Editing a nanobody against a Chryseobacterium OmpA-like domain

The target was an OmpA-like domain-containing protein from Chryseobacterium.

Target sequence: MKVKDTFSLPDVNFIGGRHVWLPSGNSNLLRLLKILKENPSLEVELQGHICCDYDNFDGEDADLGTFNLSWTRANAIKEFLLKQGIESTRIKVSGLGHLNPVIYPEITESDRMKNRRVELVLLNK

Starting nanobody sequence: QVQLQESGGGLVQAGGSLRLSCATSTHLSDNYIVAWFRQAPGKEREFVAVLLLRNGNTDYANSVKNRFTISRDNAKNTVYLQMNSLKPEDTAVYYCAAGNIQSDPPFYRDSFNWGQGTQVTVSS

Predicted starting complex, target first:
């Protein structure tokens, strides 16, 4: 039995153009880590997102020079979890570019910050 | 490996319309996007439109918004690009591409499966 509910990681938002999350997200990432450690069979998908109307499917990652910023955001969180001992096979990563905004149109920088996010999907029950 | 084949390109007067087709060799799962890119002579390949198969969401480059529409026909394993109000600056080779949103992508820009392209020429 699998659960496909999608929800945002609260307060895990990113600097524009980068896969670096803001410090306000640290506590919720540690909460996710605790949940994964306490539920060893749990598998998740991290879904990365970008803001803004880019002229590309996805944005450029300013640190890497690749056009997969939504993916690199989700991967940054995966790499954090791996370093904390979570098995790689429990974490899938996807990049959705700007295809699934939580706020549209984006009028303020606050709106754009909300779209610069990673969301979590539970893959198993 | 999925194979992609574009068709429907040609010569058209400015203000006219064309519909491009991208046939896929197999049914693409919900983990795919299908996109159109274009490349004019002397320019880099640029994004045109994208369709997320998981939920049907689309997006477009600003230069083509409200003129181009991407859609699909699951029964025929085909994605379309309807191009209306064409301008000479739309002249390019148009490529369809498919990418898996869950792939561990390389840091290189060649993560998609690409078609061979179809020429669109818009005369003034």
């Amino acid at each position: 039995m699998k659960v496909k509910d999608t929800f945002s990681l609260p307060d895990v938002n990113f600097i524009g153009g980068r896969h670096v999350w803001l410090p306000s997200g640290n506590s919720n990432l540690l909460r996710l880590l605790k949940i994964l450690k306490e539920n060893p069979s749990l598998e998740v998908e991290l879904q990365g997102h970008i803001c803004c109307d880019y002229d590309n499917f996805d944005g450029e990652d300013a640190d890497l020079g690749t056009f997969n910023l939504s993916w690199t955001r989700a991967n940054a969180i995966k790499e954090f979890l791996l370093k904390q001992g979570i098995e790689s096979t429990r974490i899938k990563v996807s990049g959705l570019g700007h295809l699934n905004p939580v706020i549209y149109p984006e009028i303020t920088e606050s709106d754009r910050m909300k779209n610069r996010r990673v969301e979590l999907v539970l893959l198993n029950k | 490996q999925v194979q992609l084949q574009e068709s429907g390109g040609g010569l058209v007067q400015a203000g006219g319309s064309l519909r491009l087709s991208c046939a896929t060799s197999t049914h693409l799962s919900d983990n795919y996007i299908v996109a159109w890119f274009r490349q004019a002579p002397g320019k880099e390949r640029e994004f045109v439109a994208v369709l997320l198969l998981r939920n049907g969401n689309t997006d477009y480059a600003n230069s083509v918004k409200n003129r181009f529409t991407i859609s699909r026909d699951n029964a025929k394993n085909t994605v379309y690009l309807q191009m209306n109000s064409l301008k000479p600056e739309d002249t390019a080779v148009y490529y369809c591409a498919a990418g898996n949103i869950q792939s561990d992508p390389p840091f290189y820009r060649d993560s998609f499966n690409w078609g061979q392209g179809t020429q669109v020429t818009v005369s003034s």

Every structure and binding outcome here was predicted computationally, and none was measured.

The first candidate changed the binder's proline 105 to arginine and phenylalanine 107 to methionine, both in CDR3. Per the model, the pair probably boosted affinity, and it became the parent sequence. Phe107 had rested against target Thr66; Met107 instead met target Phe57, while binder Tyr108 took over at Thr66. Position 105 merely grazed the target either way, so repacking may explain the gain, though neither edit was isolated.

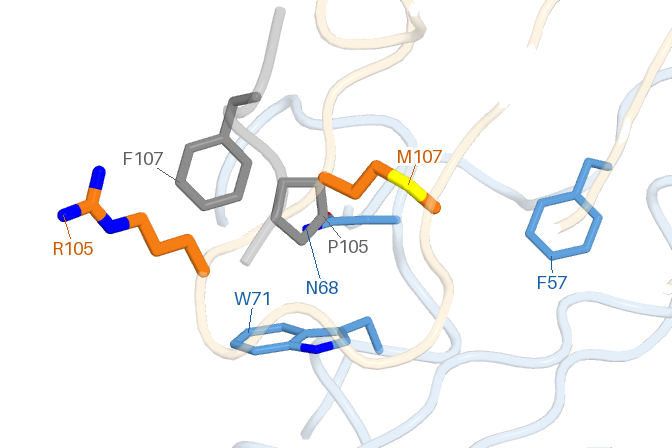
Proline 105 to arginine and phenylalanine 107 to methionine near target Phe57, Asn68 and Trp71, with old side chains gray, new ones orange and target residues blue. These views use one predicted model apiece and draw its polar contacts as dashes; the text goes by what most predictions agree on, which may be fewer bonds.

Incorporating glutamine 102 to asparagine and arginine 109 to leucine in CDR3 was predicted to reduce affinity sharply. No reliable pose emerged. Gln102 had hydrogen-bonded to target Glu45 and lain against Ser94, which a shorter amide might struggle to reach; Arg109 had only brushed target Asn56.

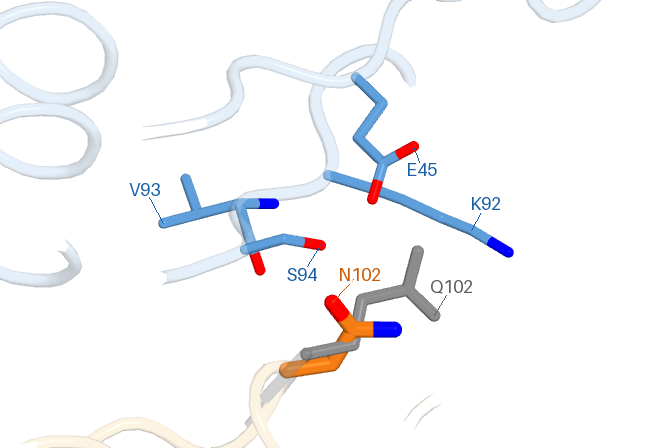
Glutamine 102 to asparagine, near target Glu45 and Ser94.

Next came methionine 107 to tryptophan with arginine 109 to tyrosine; relative to the parent sequence, predicted binding deteriorated greatly. The binder could not be placed confidently. A bulky indole may not fit where flexible methionine met target Phe57, but losing the arginine could equally be responsible.

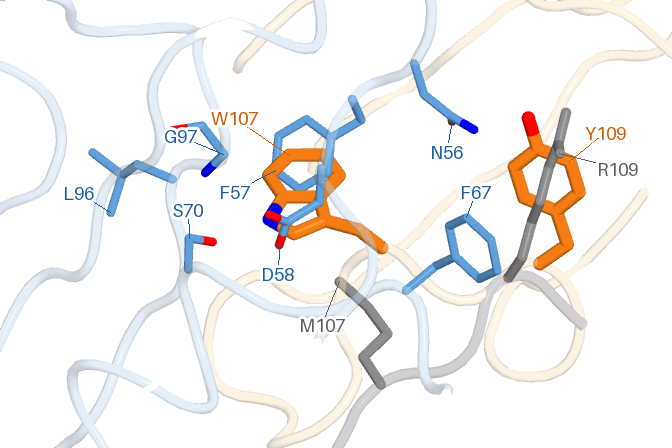
Methionine 107 to tryptophan and arginine 109 to tyrosine, near target Asn56, Phe57 and Phe67.

With leucine 52 to aspartate in CDR2 and serine 103 to alanine in CDR3, the candidate ranked far below the parent sequence in predicted binding. Its pose was uncertain. Leu52 had packed against target Leu99, a poor partner for a carboxylate. Ser103 had bonded to target Trp71 through its backbone, which alanine could in principle still do.

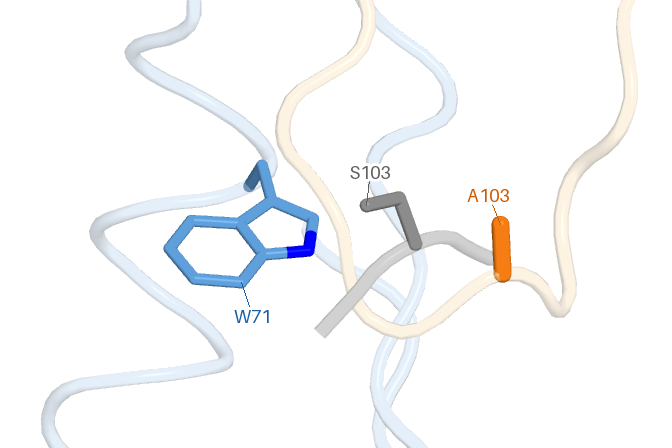
Serine 103 to alanine, beside target Trp71.

Per the model, isoleucine 33 to threonine in CDR1, with serine 103 to phenylalanine, probably impaired recognition severely. No dependable complex was obtained. Ile33 had offered a hydrophobic surface to target Phe57, so a polar threonine there, or added bulk near target Trp71, may have hurt.

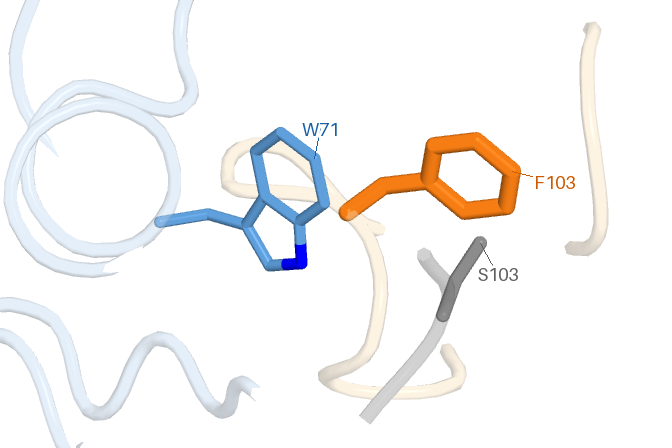
Serine 103 to phenylalanine, beside target Trp71.

Serine 103 to phenylalanine, now with aspartate 104 to phenylalanine, probably lowered affinity a great deal, according to the model. Again the pose was unresolved. Two large rings may have crowded the loop where Ser103 had bonded to target Trp71 and Asp104 had skimmed it.

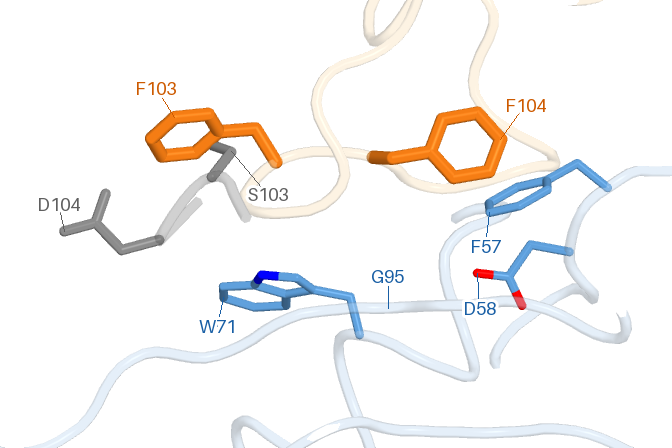
Serine 103 and aspartate 104 each changed to phenylalanine, near target Phe57 and Trp71.

Incorporating arginine 105 to lysine and methionine 107 to phenylalanine was expected to reduce affinity. Arg105 had grazed target Trp71 and Met107 had leaned on target Phe57. Without a trustworthy new pose, the contacts could not tell us which edit mattered.

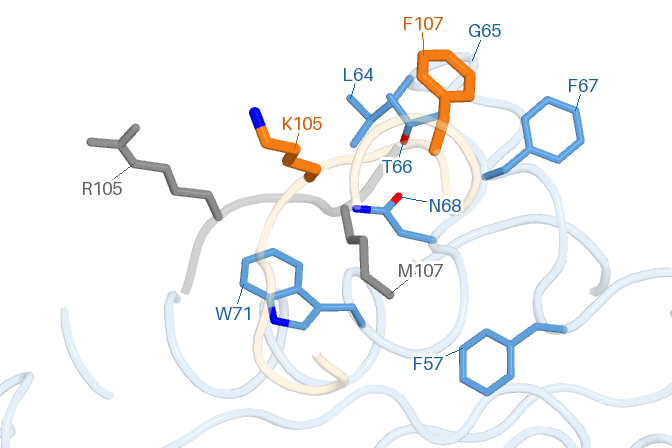
Arginine 105 to lysine and methionine 107 to phenylalanine, near target Phe57, Thr66 and Trp71.

For proline 106 to alanine, alone in CDR3, predicted binding deteriorated steeply relative to the parent sequence. Pro106 had sat against target Trp71, and the alanine variant found no convincing pose. Proline both restricts the backbone and offers a ring to aromatic neighbours; either property may have counted.

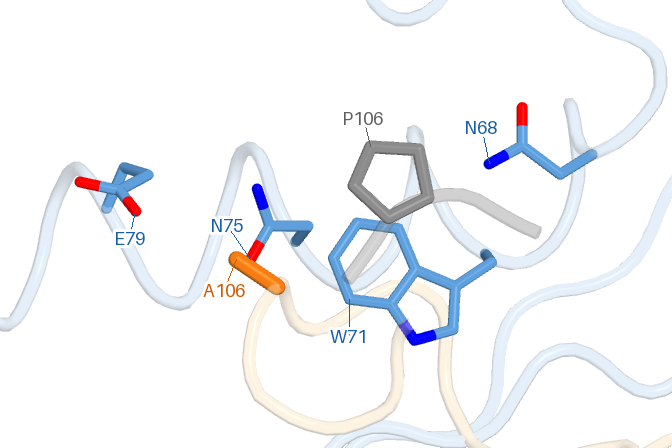
Proline 106 to alanine, near target Asn68 and Trp71.

With leucine 52 to lysine and isoleucine 101 to valine, modelled binding fell far below that of the parent sequence. No placement was reliable. In CDR3, Ile101 had touched target Ser94 and Leu96 and paired backbones with Gly95. Trimming it may have cost packing, while lysine, like aspartate earlier, brought charge to the contact with target Leu99.

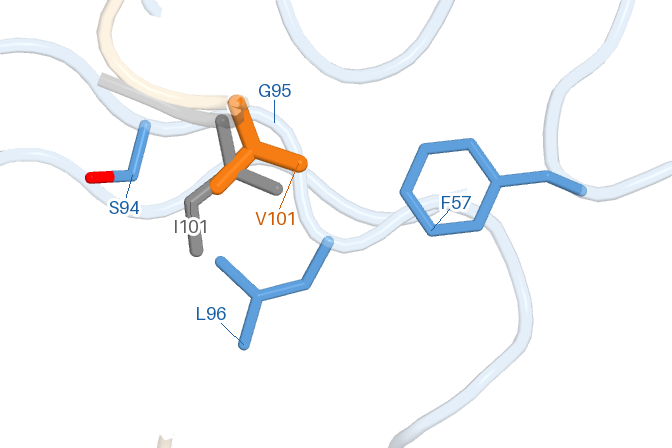
Isoleucine 101 to valine, near target Ser94, Gly95 and Leu96.

Per the model, arginine 109 to serine alone probably impaired recognition badly. The pose became uncertain, which Arg109's faint contact with target Asn56 did not explain. Its charge, or its support of the loop, may have mattered, consistent with the leucine and tyrosine candidates.

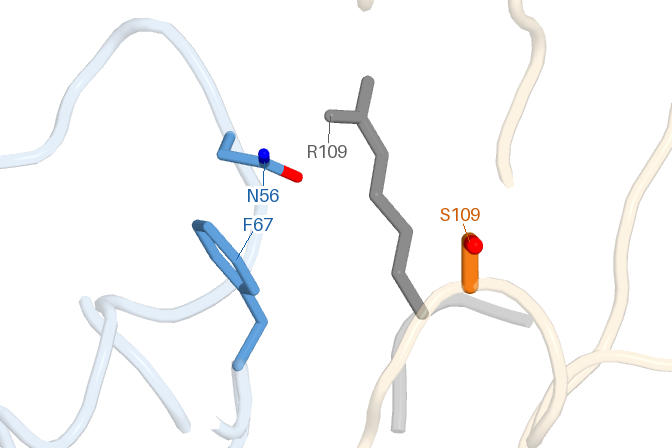
Arginine 109 to serine, near target Asn56 and Phe67.

Aspartate 104 to proline probably boosted affinity, in the model's estimate, and was carried into the parent sequence. Where aspartate had scarcely reached target Trp71, proline packed against it. Removing a charge beside that aromatic ring, or reshaping the turn, could account for the gain.

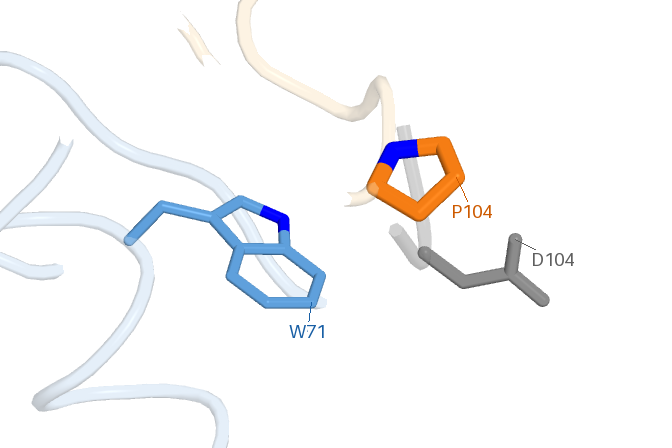
Aspartate 104 to proline, beside target Trp71.

Incorporating isoleucine 101 to threonine and arginine 105 to lysine was predicted to reduce affinity. Thr101 kept the backbone hydrogen bond with target Gly95 but shifted its packing from Ser94 to Leu96. Either residue at 105 only brushed target Asn68, making the smaller, more polar threonine the likelier cause.

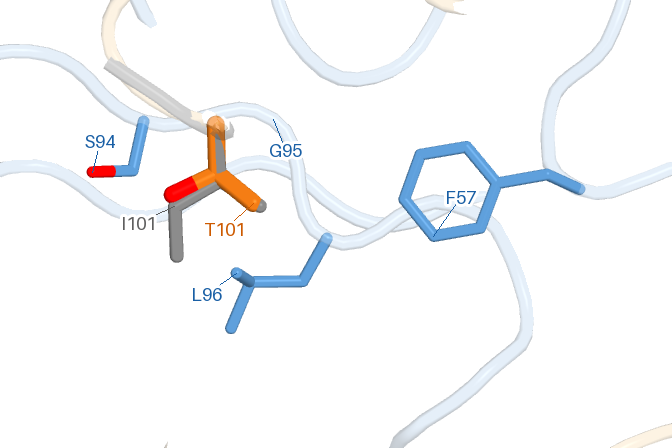
Isoleucine 101 to threonine, near target Ser94, Gly95 and Leu96.

Then came glutamine 102 to tyrosine with proline 106 to glutamine; against the parent sequence, predicted binding deteriorated. Gln102 had rested on target Ser94. Tyr102 kept that contact, added packing with target Glu45, Lys92 and Val93, and hydrogen-bonded to Glu45 and, through its backbone, Trp71. Position 106 went from grazing target Asn68 to grazing Phe57 and Asp58. Perhaps losing proline's rigidity outweighed the richer contacts.

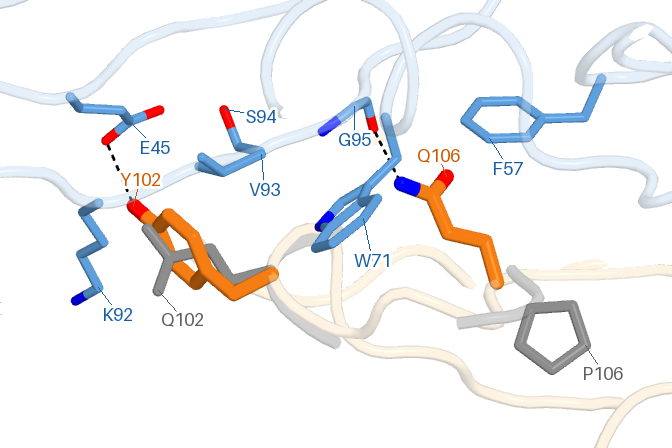
Glutamine 102 to tyrosine and proline 106 to glutamine, near target Glu45, Phe57, Trp71 and Ser94.

With isoleucine 101 to valine and methionine 107 to isoleucine, the candidate ranked below the parent sequence in predicted binding. Val101 retained target Ser94 and Gly95 and added Leu96, and Ile107 still met target Phe57. Binder Gln102, however, lost its packing against target Ser94, suggesting a less favourable seating of the loop.

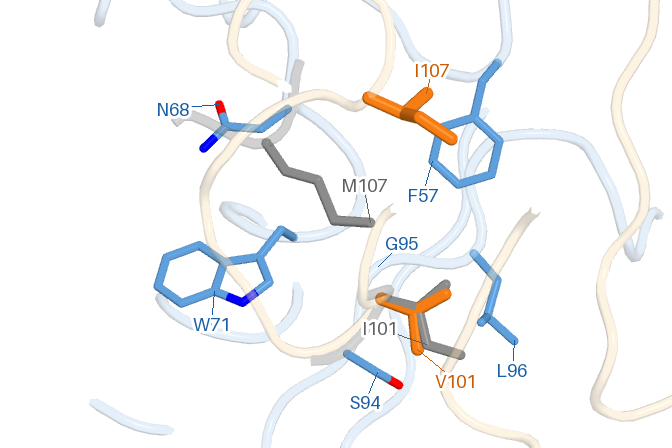
Isoleucine 101 to valine and methionine 107 to isoleucine, near target Phe57, Ser94 and Leu96.

Per the model, valine 50 to isoleucine in CDR2, with proline 104 to glycine, probably enhanced recognition, and both edits entered the parent sequence. Val50 had touched target Leu99; the larger Ile50 reached Phe57 too. Gly104 exchanged packing on target Trp71 for a backbone hydrogen bond to Asn68, and binder Met107 gained a backbone pairing with target Phe67. Fuller hydrophobic packing, a freer turn or both may have helped.

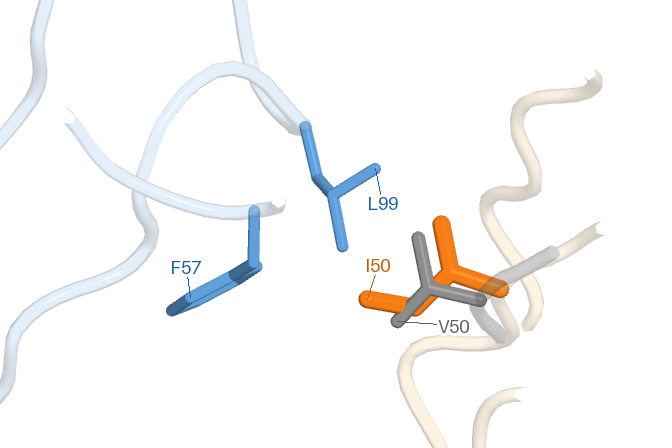
Valine 50 to isoleucine, beside target Phe57 and Leu99.

Glutamine 102 to lysine with proline 106 to serine probably lowered modelled affinity drastically. No credible pose remained. Gln102 had hydrogen-bonded to target Glu45, Ser94 and, by its backbone, Trp71, while Pro106 had lain against target Phe67. Lysine might complement a glutamate, but it cannot accept hydrogen bonds as an amide does, and serine lacks proline's ring.

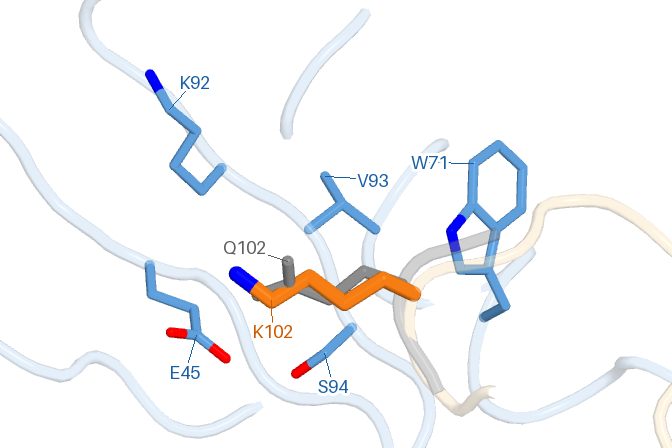
Glutamine 102 to lysine, near target Glu45, Trp71 and Ser94.

Incorporating isoleucine 101 to threonine by itself was expected to reduce affinity. Again the bond with target Gly95 survived while packing moved from Ser94 to Leu96. A new hydrogen bond from binder Arg54 to target Ser94 apparently did not compensate, suggesting that this site preferred isoleucine's nonpolar bulk.

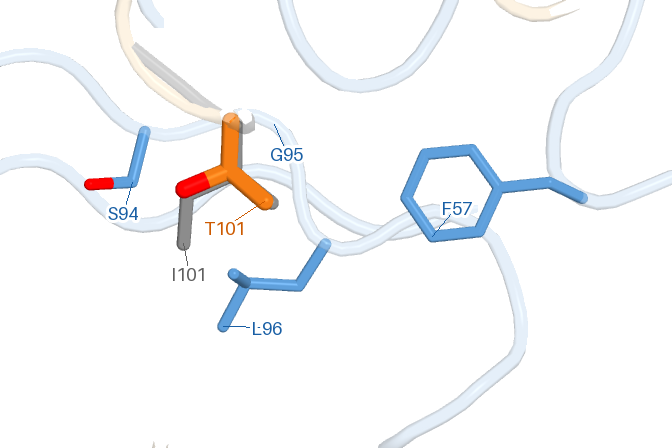
Isoleucine 101 to threonine, near target Phe57, Ser94, Gly95 and Leu96.

For isoleucine 33 to proline, predicted binding deteriorated greatly relative to the parent sequence. The binder had no well-defined placement. As with threonine here, packing against target Phe57 may have suffered, and proline could also have distorted the CDR1 backbone.

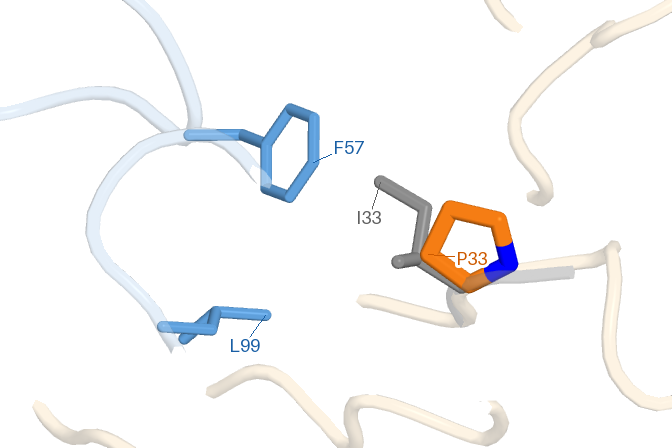
Isoleucine 33 to proline, near target Phe57 and Leu99.

The best design overall carried valine 50 to isoleucine, aspartate 104 to glycine, proline 105 to arginine and phenylalanine 107 to methionine. Its predicted binding was far better than that of the start, and its interface was modelled with moderate confidence.

Final sequence: QVQLQESGGGLVQAGGSLRLSCATSTHLSDNYIVAWFRQAPGKEREFVAILLLRNGNTDYANSVKNRFTISRDNAKNTVYLQMNSLKPEDTAVYYCAAGNIQSGRPMYRDSFNWGQGTQVTVSS

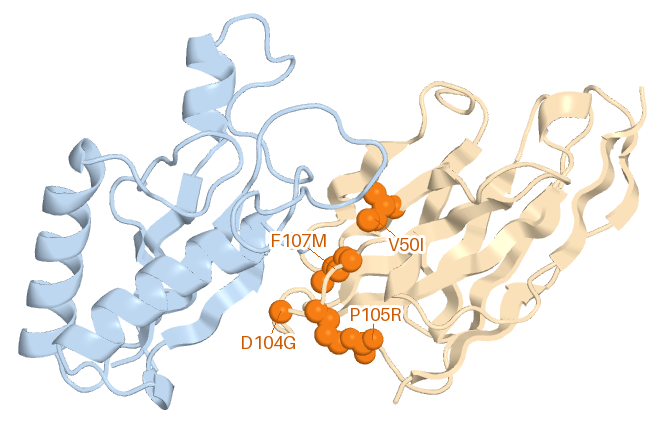
The final complex, with the target pale blue, the binder pale orange and side chains that differ from the start as orange spheres.

Taken together, the predictions favored a binder that covered target Phe57 and Leu99 with nonpolar side chains, here Ile33, Ile50, Leu52 and Met107. They favored binder Ile101 against target Ser94 and Gly95, and the amide of binder Gln102 between target Glu45 and Ser94. Polar CDR2 residues, never varied, completed the site: Arg54 formed a salt bridge with target Glu45, Asn55 and Asn57 bonded to target Asn100, and Asp59 to target His98.

Along CDR3, the predictions favored proline or glycine over aspartate at 104, though glycine was seen only alongside Ile50. They also favored keeping Pro106, which joined Tyr108 against target Phe67, and Arg109, despite its scant contact. The clearest edits to avoid were proline at 33, threonine at 101, alanine at 106 and serine at 109, each tested alone. Charge at 52 and replacements for Gln102 or Ser103 also fared poorly, but only ever appeared with another edit.